The target was an MPN domain-containing protein from Gammaproteobacteria.

Target sequence: MNLLRPRIALLEYEVFMVVFLDSQHKVIAIEEMFRGSISSASVYPREVAKAVLMHNAVAVIFAHNHPSGQTDPSLADKDITHALMNALSLFDVRVLDHFIFGAGPTVSMAERGML

Starting nanobody, numbered sequentially along the chain: QVQLQESGGGLVQAGGSLRLSCAASGTISFILLRGWYRQAPGKERELVAGIIAGGRTYYADSVKSRFTISRDNAKNTVYLQMNSLKPEDTAVYYCAALIFSDRIEQYWGQGTQVTVSS

Structure prediction before any mutation:
Amino acid sequence: MNLLRPRIALLEYEVFMVVFLDSQHKVIAIEEMFRGSISSASVYPREVAKAVLMHNAVAVIFAHNHPSGQTDPSLADKDITHALMNALSLFDVRVLDHFIFGAGPTVSMAERGML
Amino acid sequence: QVQLQESGGGLVQAGGSLRLSCAASGTISFILLRGWYRQAPGKERELVAGIIAGGRTYYADSVKSRFTISRDNAKNTVYLQMNSLKPEDTAVYYCAALIFSDRIEQYWGQGTQVTVSS
Repeated sequence: MNLLRPRIALLEYEVFMVVFLDSQHKVIAIEEMFRGSISSASVYPREVAKAVLMHNAVAVIFAHNHPSGQTDPSLADKDITHALMNALSLFDVRVLDHFIFGAGPTVSMAERGML
Repeated sequence: QVQLQESGGGLVQAGGSLRLSCAASGTISFILLRGWYRQAPGKERELVAGIIAGGRTYYADSVKSRFTISRDNAKNTVYLQMNSLKPEDTAVYYCAALIFSDRIEQYWGQGTQVTVSS
């Protein structure tokens, strides 16, 4: 009898989503930017940066899922998150958080001190 | 399917305090971000304070040190404690939530009037 999980937590494949925010933290856009294995080099900081500039975003939230169900951040998750933060810092765009969804409890990488 | 209901607004003398509450109800899976916004007559709606699911908080410069955002996750409720109120704080205050269910959607409350008399 637990609460509903977001649809992303139930997917059998990995997706990487970006929420684009303005200076007032209002949502500009939400995009599913990558699909498939996120543990590979499938997330491209260049493409995220292009989307940030196209939307005139000043902040972003990342979210992805682990189809395995466990939600602890992998080394690949940490590496990709840092690469994205480095790329976006060149444009003064702040990464507010990166959420990991699965069958386990949702993880905030910011709460874990990983941002 | 999700509803946000503000309460706690009203008329208060300058220098006074108010506490706004925003209760979320309906089918809620995960709340990514909650915030308080305000809109004074003739002005655009502006962010007052925000809290992300990971706990980090954000404040507009005009309200820093006077306002505090907090939450009670068990009640799906977010609060705005407003101290040292000024006439410039007079506005309709709205809560907003960014919620992930089938997809990520932003929800707004109907607003609550705060009036600060001099």

All structures and binding effects described here came from computation rather than experiment.

## Trial 1: Four swaps

With L32G, R56K, L98T and I104V, predicted affinity fell steeply, and no reliable complex emerged. In the parent, the binder's Leu32, Leu98 and Ile104 had covered target Phe99, Val27, Val19 and Ile30, while its Arg56 made only marginal contact. Shrinking these hydrophobic side chains together may have left too little surface buried. The starting design remained the parent.

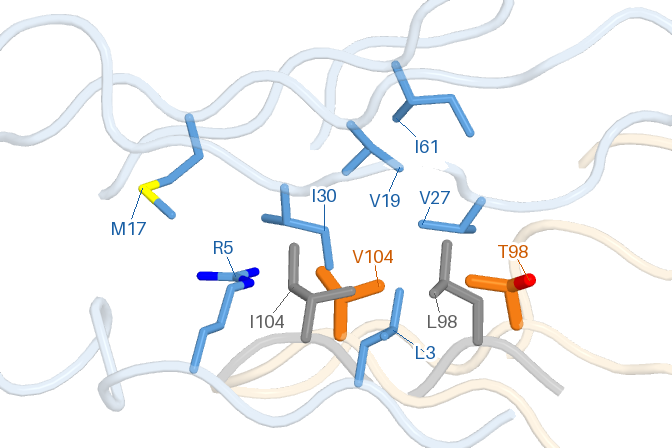
I104V and L98T near target Val19, Val27 and Ile30, with old side chains gray, new ones orange and target residues blue. Each close-up shows one of several predicted models, with close polar atoms joined by dashes; the text goes by what most predictions agree on, which may be fewer bonds.

## Trial 2: Position 54

G54S alone made the modelled interface deteriorate sharply and was discarded. Gly54, in CDR2, had only grazed target Asp97, Phe99, Ser108 and Glu111. With no dependable pose for the variant, those faint contacts left the loss unexplained.

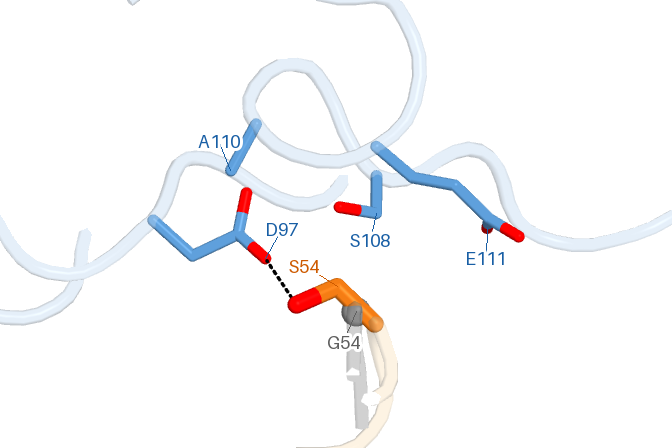
G54S beside target Asp97, Ser108, Ala110 and Glu111.

## Trial 3: Swaps across the CDRs

S29L, R56W, Y58L and I104P brought a large fall in predicted affinity, with no trustworthy pose, and were dropped. Binder Ser29 had rested on target Pro6, Tyr58 on His25 and Leu96, and Ile104 on Val19 and Ile30. Proline might have distorted CDR3, but no swap could be blamed individually.

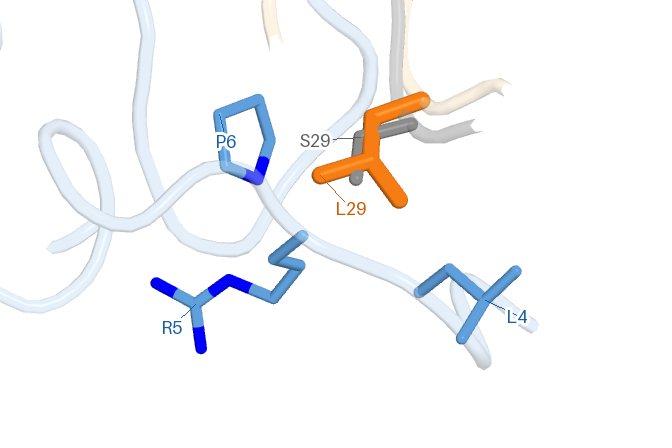
S29L beside target Leu4, Arg5 and Pro6.

## Trial 4: Position 53

Predicted affinity rose with A53G, and the variant became the parent. Ala53 in CDR2 had pressed against target Phe99, whereas glycine only brushed it. Since less contact accompanied a better outcome, removing the methyl group may have relieved crowding or let the loop settle more comfortably.

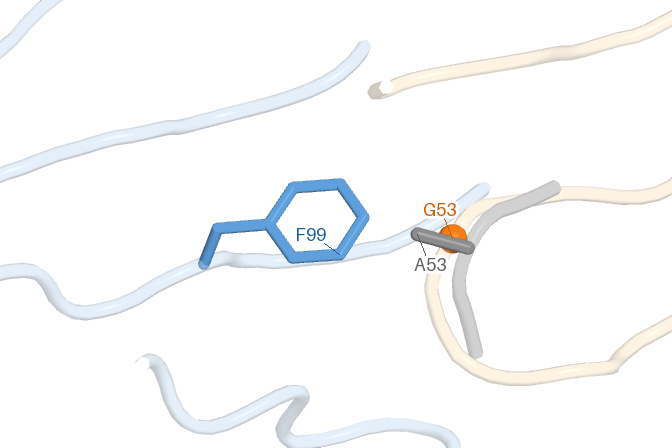
A53G next to target Phe99.

## Trial 5: Position 58

The modelled interface deteriorated with Y58V, so the parent stood. Valine still touched target His25, and binder Leu98 and Gln106 gained contacts with target Val19 and Val27. The contacts did not explain the decline, although a broad aromatic ring plausibly suited histidine better than a short, branched side chain.

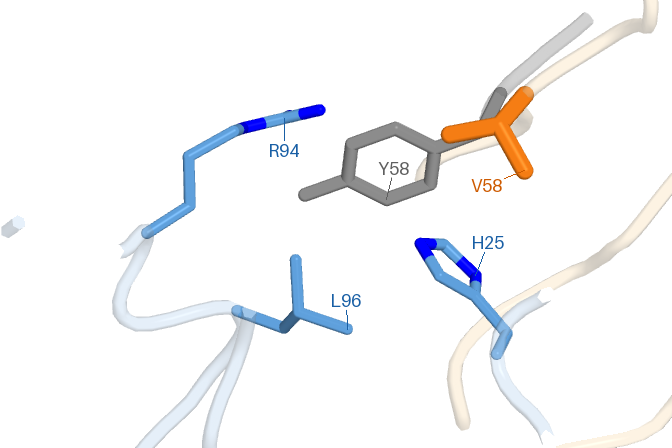
Y58V near target His25, Arg94 and Leu96.

## Trial 6: Positions 32 and 52

L32P and I52M together lowered predicted affinity greatly and were rejected. The binder's new Pro32 still met target Phe99, but Met52 kept only Leu96, giving up isoleucine's contacts with Asp97 and Phe99. In CDR3, Phe100 moved from target Pro6 and Ile8 to Phe99, suggesting a disturbance that spread beyond the swapped sites.

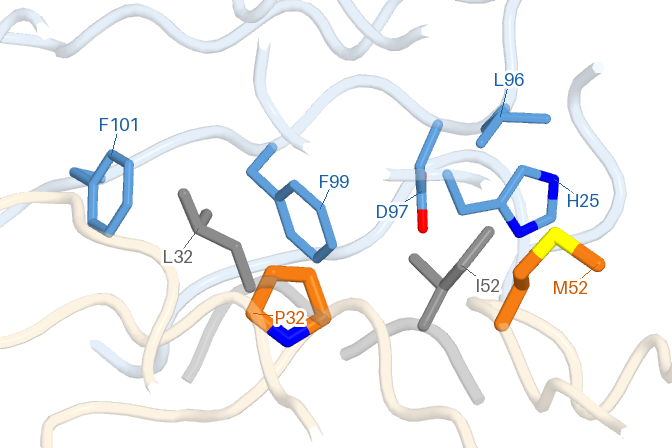
I52M and L32P near target Leu96, Asp97, Phe99 and Phe101.

## Trial 7: CDR1 and position 98

After I28V, F30V, L32S and L98W, the modelled interface deteriorated severely, and the parent was kept. Binder Phe30 had covered target Phe99, Phe101 and Thr106, with Leu32 also against Phe99. Valine and serine offered that aromatic patch much less, while tryptophan may have crowded target Val27. No credible pose was available to check either idea.

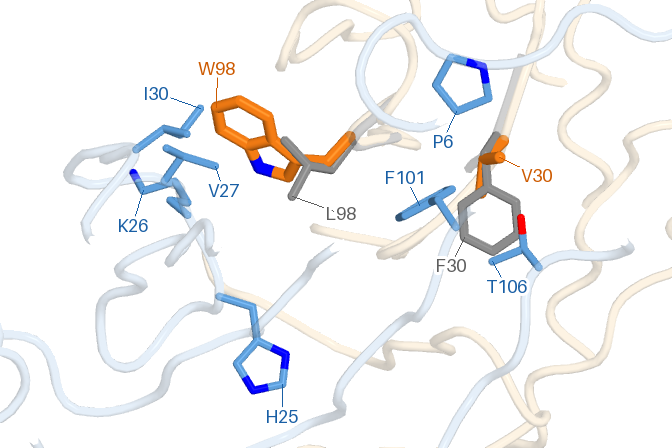
F30V and L98W laid onto the parent's pose, near target Val27, Phe101 and Thr106.

## Trial 8: Four larger side chains

Predicted affinity dropped heavily with L33F, G53H, S101R and D102Y, and the variant, lacking a convincing pose, was set aside. Binder Asp102 had formed a salt bridge with target Arg7, and Ser101 a backbone hydrogen bond to the same residue. Removing the acid while adding an arginine could have introduced repulsion, and histidine may have crowded target Phe99.

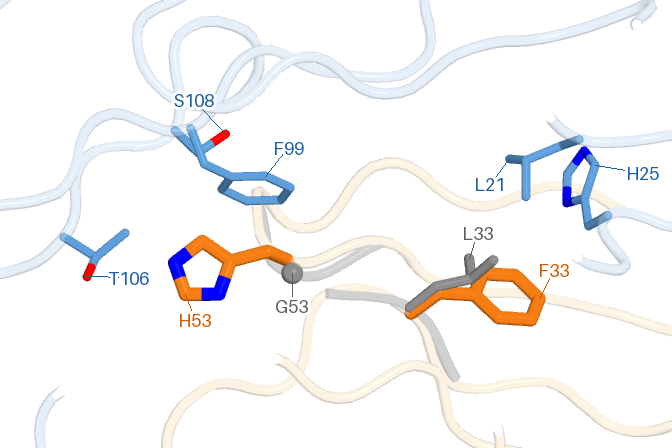
L33F and G53H laid onto the parent's pose, near target Leu21, His25 and Phe99.

## Trial 9: Position 104

I104R caused predicted affinity to fall and was not retained. Isoleucine had lain against target Ile30; arginine instead met Val27 and hydrogen-bonded to the target's Ile28 backbone. CDR1 gained contacts, but binder Ser101 lost its bond to target Arg7. The new interactions apparently did not repay those losses.

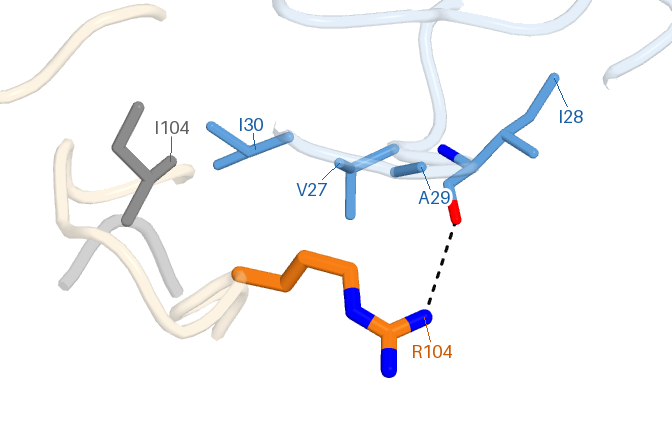
I104R near target Val27, Ile28 and Ile30, with the old binder laid onto the new pose.

## Trial 10: Position 32

L32M left the modelled interface about as good as before, and the parent stayed. Methionine reached target Phe101 as well as Phe99, showing room for a longer hydrophobic side chain. The backbone bond between binder Ser101 and target Arg7 disappeared, perhaps offsetting the gain.

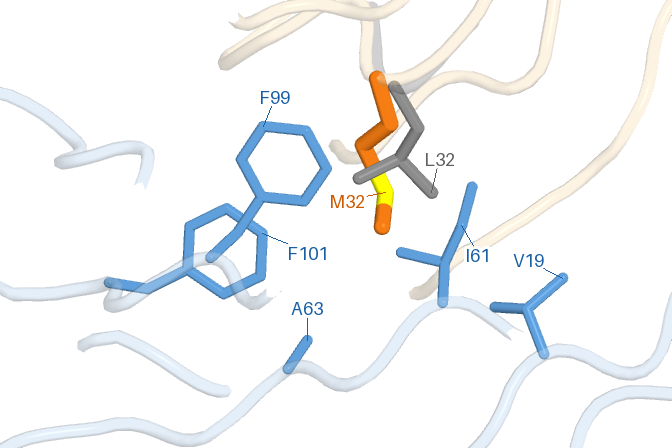
L32M among target Ile61, Ala63, Phe99 and Phe101.

## Trial 11: Another four swaps

S29N, F30I, Y58I and D102F sent predicted affinity far down and were abandoned. The swaps removed the binder's rings facing target Phe99, Phe101 and His25, along with its salt bridge to Arg7. Any of these losses could have mattered, and no reliable complex was modelled.

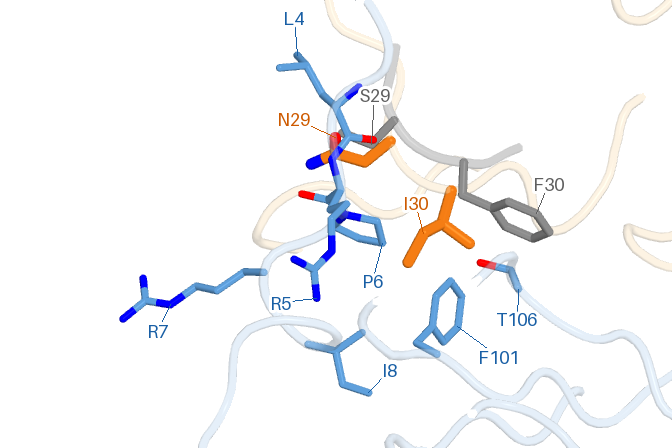
F30I and S29N laid onto the parent's pose, near target Pro6, Phe101 and Thr106.

## Trial 12: Position 98

Predicted affinity held roughly steady with L98I, which was not adopted. Both isomers touched target Val27, and binder Gln106 added a hydrogen bond to that residue's backbone. This CDR3 site seemed to accept either shape of medium-sized aliphatic side chain.

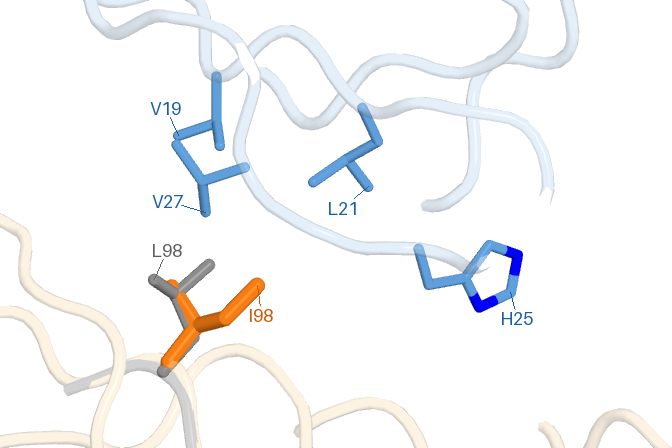
L98I near target Val19, Leu21, His25 and Val27.

## Trial 13: Positions 29 and 33

With S29L and L33M, the modelled interface improved, and both swaps passed into the new parent. Binder Leu29 kept serine's contact with target Pro6. Leu33 had merely skimmed target Leu21 and His25, but Met33 nestled against Leu21 and Ile61, although binder Ser101 lost its bond to target Arg7. Flexible methionine may have fitted these hydrophobic strand residues better, but its effect was not separated from that of S29L.

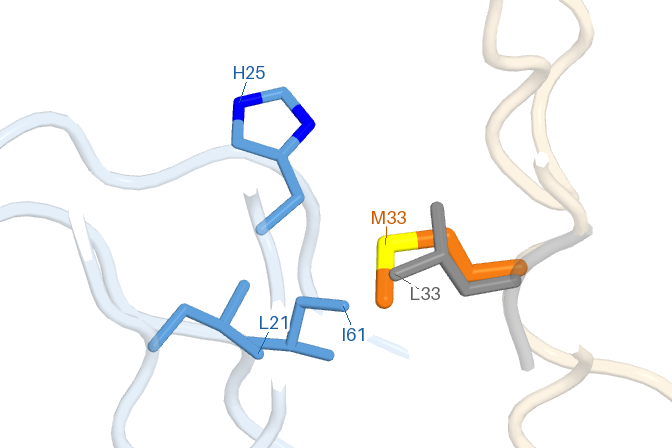
L33M near target Leu21, His25 and Ile61.

## Trial 14: Positions 30 and 98

F30L and L98F produced a steep fall in predicted affinity, leaving no dependable pose, and the parent remained. Binder Phe30 had spanned target Phe99, Phe101 and Thr106, and Leu98 had touched Val19. As in trials 7 and 11, losing the ring at position 30 accompanied a large decline, though extra bulk at 98 was also a possible cause.

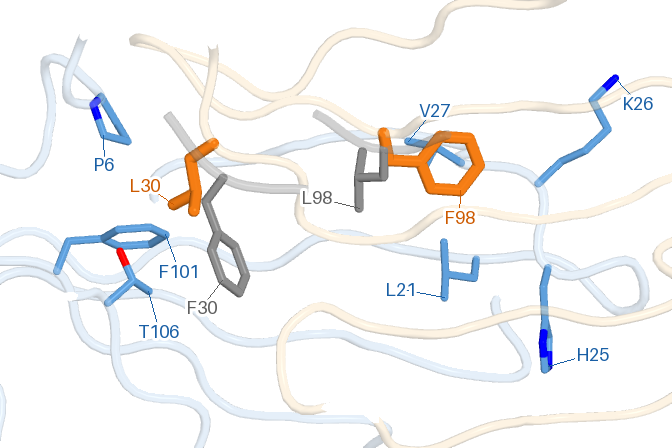
F30L and L98F near target Val27, Phe101 and Thr106.

## Trial 15: Positions 58 and 101

The pair Y58I and S101N made the modelled interface deteriorate and was discarded. Binder Ile58 still touched target His25, but framework Leu47 no longer did, and Met33 lost target Ile61. Asn101 found no stable partner, where serine had grazed target Pro6. The resemblance to Y58V suggested that losing tyrosine was costly.

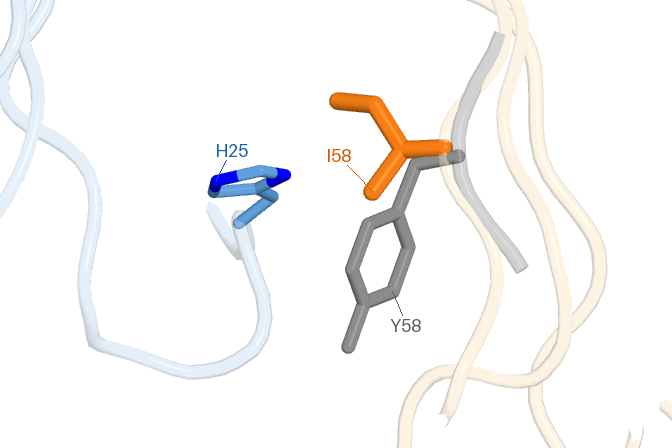
Y58I beside target His25.

## Trial 16: Swaps in each CDR

Predicted affinity fell a long way with L29F, L32I, G53R and D102N, so the parent was retained. Binder Phe29 spread from target Pro6 to Leu4, Arg5 and Phe101, and Arg53 leaned on Phe99. However, Ile32 lost leucine's contact with Phe101, Met33 left Ile61, and Asn102 removed a negative charge near target Arg7. The added bulk may have displaced useful packing.

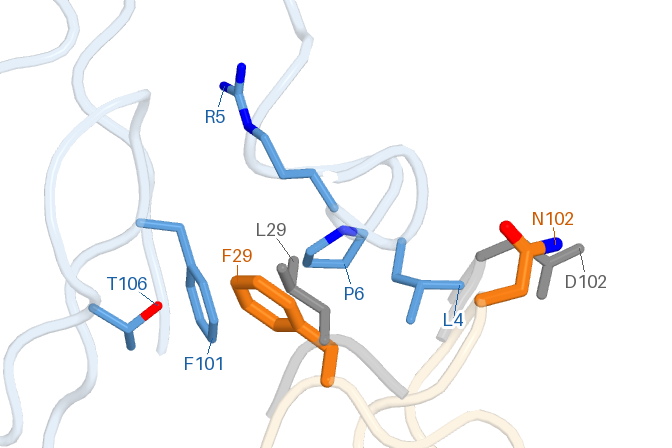
L29F and D102N, with target Leu4, Arg5, Pro6 and Phe101.

## Trial 17: Positions 32, 54, 100 and 101

L32F, G54R, F100G and S101N raised predicted affinity and were carried forward. Binder Phe32 added target Ala63 to leucine's contacts with Phe99 and Phe101. Gly100 surrendered phenylalanine's packing against target Pro6, Ile8 and Phe101, while Asn101 restored the backbone bond to Arg7. Arg54 lost glycine's hydrogen bond to target Asp97 and only grazed Glu111.

Removing one ring may have made room for the other, and binder Leu29 now also reached target Leu4 and Arg5. No swap was tested alone, so the credit belonged to the combination.

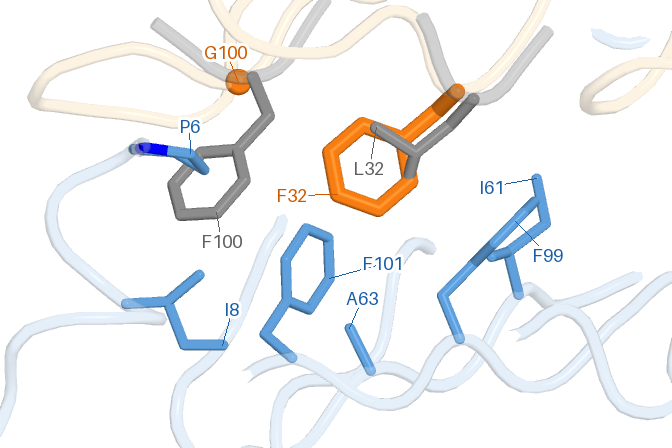
L32F and F100G near target Pro6, Ala63, Phe99 and Phe101.

## What the predictions favored

The trial 17 variant was the best overall, with predicted affinity far above the start and a confidently modelled interface. It carried S29L, L32F, L33M, A53G, G54R, F100G and S101N.

Final sequence: QVQLQESGGGLVQAGGSLRLSCAASGTILFIFMRGWYRQAPGKERELVAGIIGRGRTYYADSVKSRFTISRDNAKNTVYLQMNSLKPEDTAVYYCAALIGNDRIEQYWGQGTQVTVSS

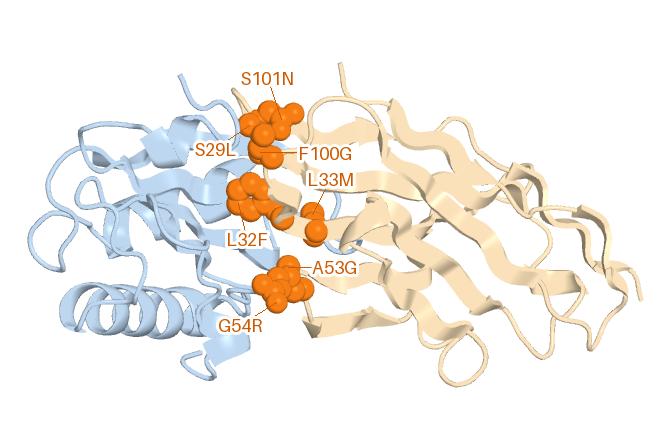
The final complex, with the target pale blue, the binder pale orange and side chains that differ from the start as orange spheres.

The predictions favored hydrophobic cover for the target's strands: aromatic side chains at binder positions 30 and 32 against Phe99 and Phe101, methionine at 33 against Leu21, leucine or isoleucine at 98 near Val19 and Val27, and isoleucine at 104 against Ile30. On the target's loops, binder Leu29 covered Leu4 through Pro6, Ile52 met Leu96, and Tyr58 faced His25.

Hydrogen bonds mostly involved backbone atoms. Framework Tyr37 and Leu47 held the target's Gln24–His25 loop, while binder Arg56, Asn101 and Gln106 engaged target Leu96, Arg7 and Val27, respectively.

The models preferred glycine to alanine at position 53 and disfavored the lone swaps G54S, Y58V and I104R. Combinations that replaced Phe30, put small residues at 32, removed Asp102, or added bulk at 53 or 98 also fared poorly, making these changes to avoid, though their individual costs remained uncertain.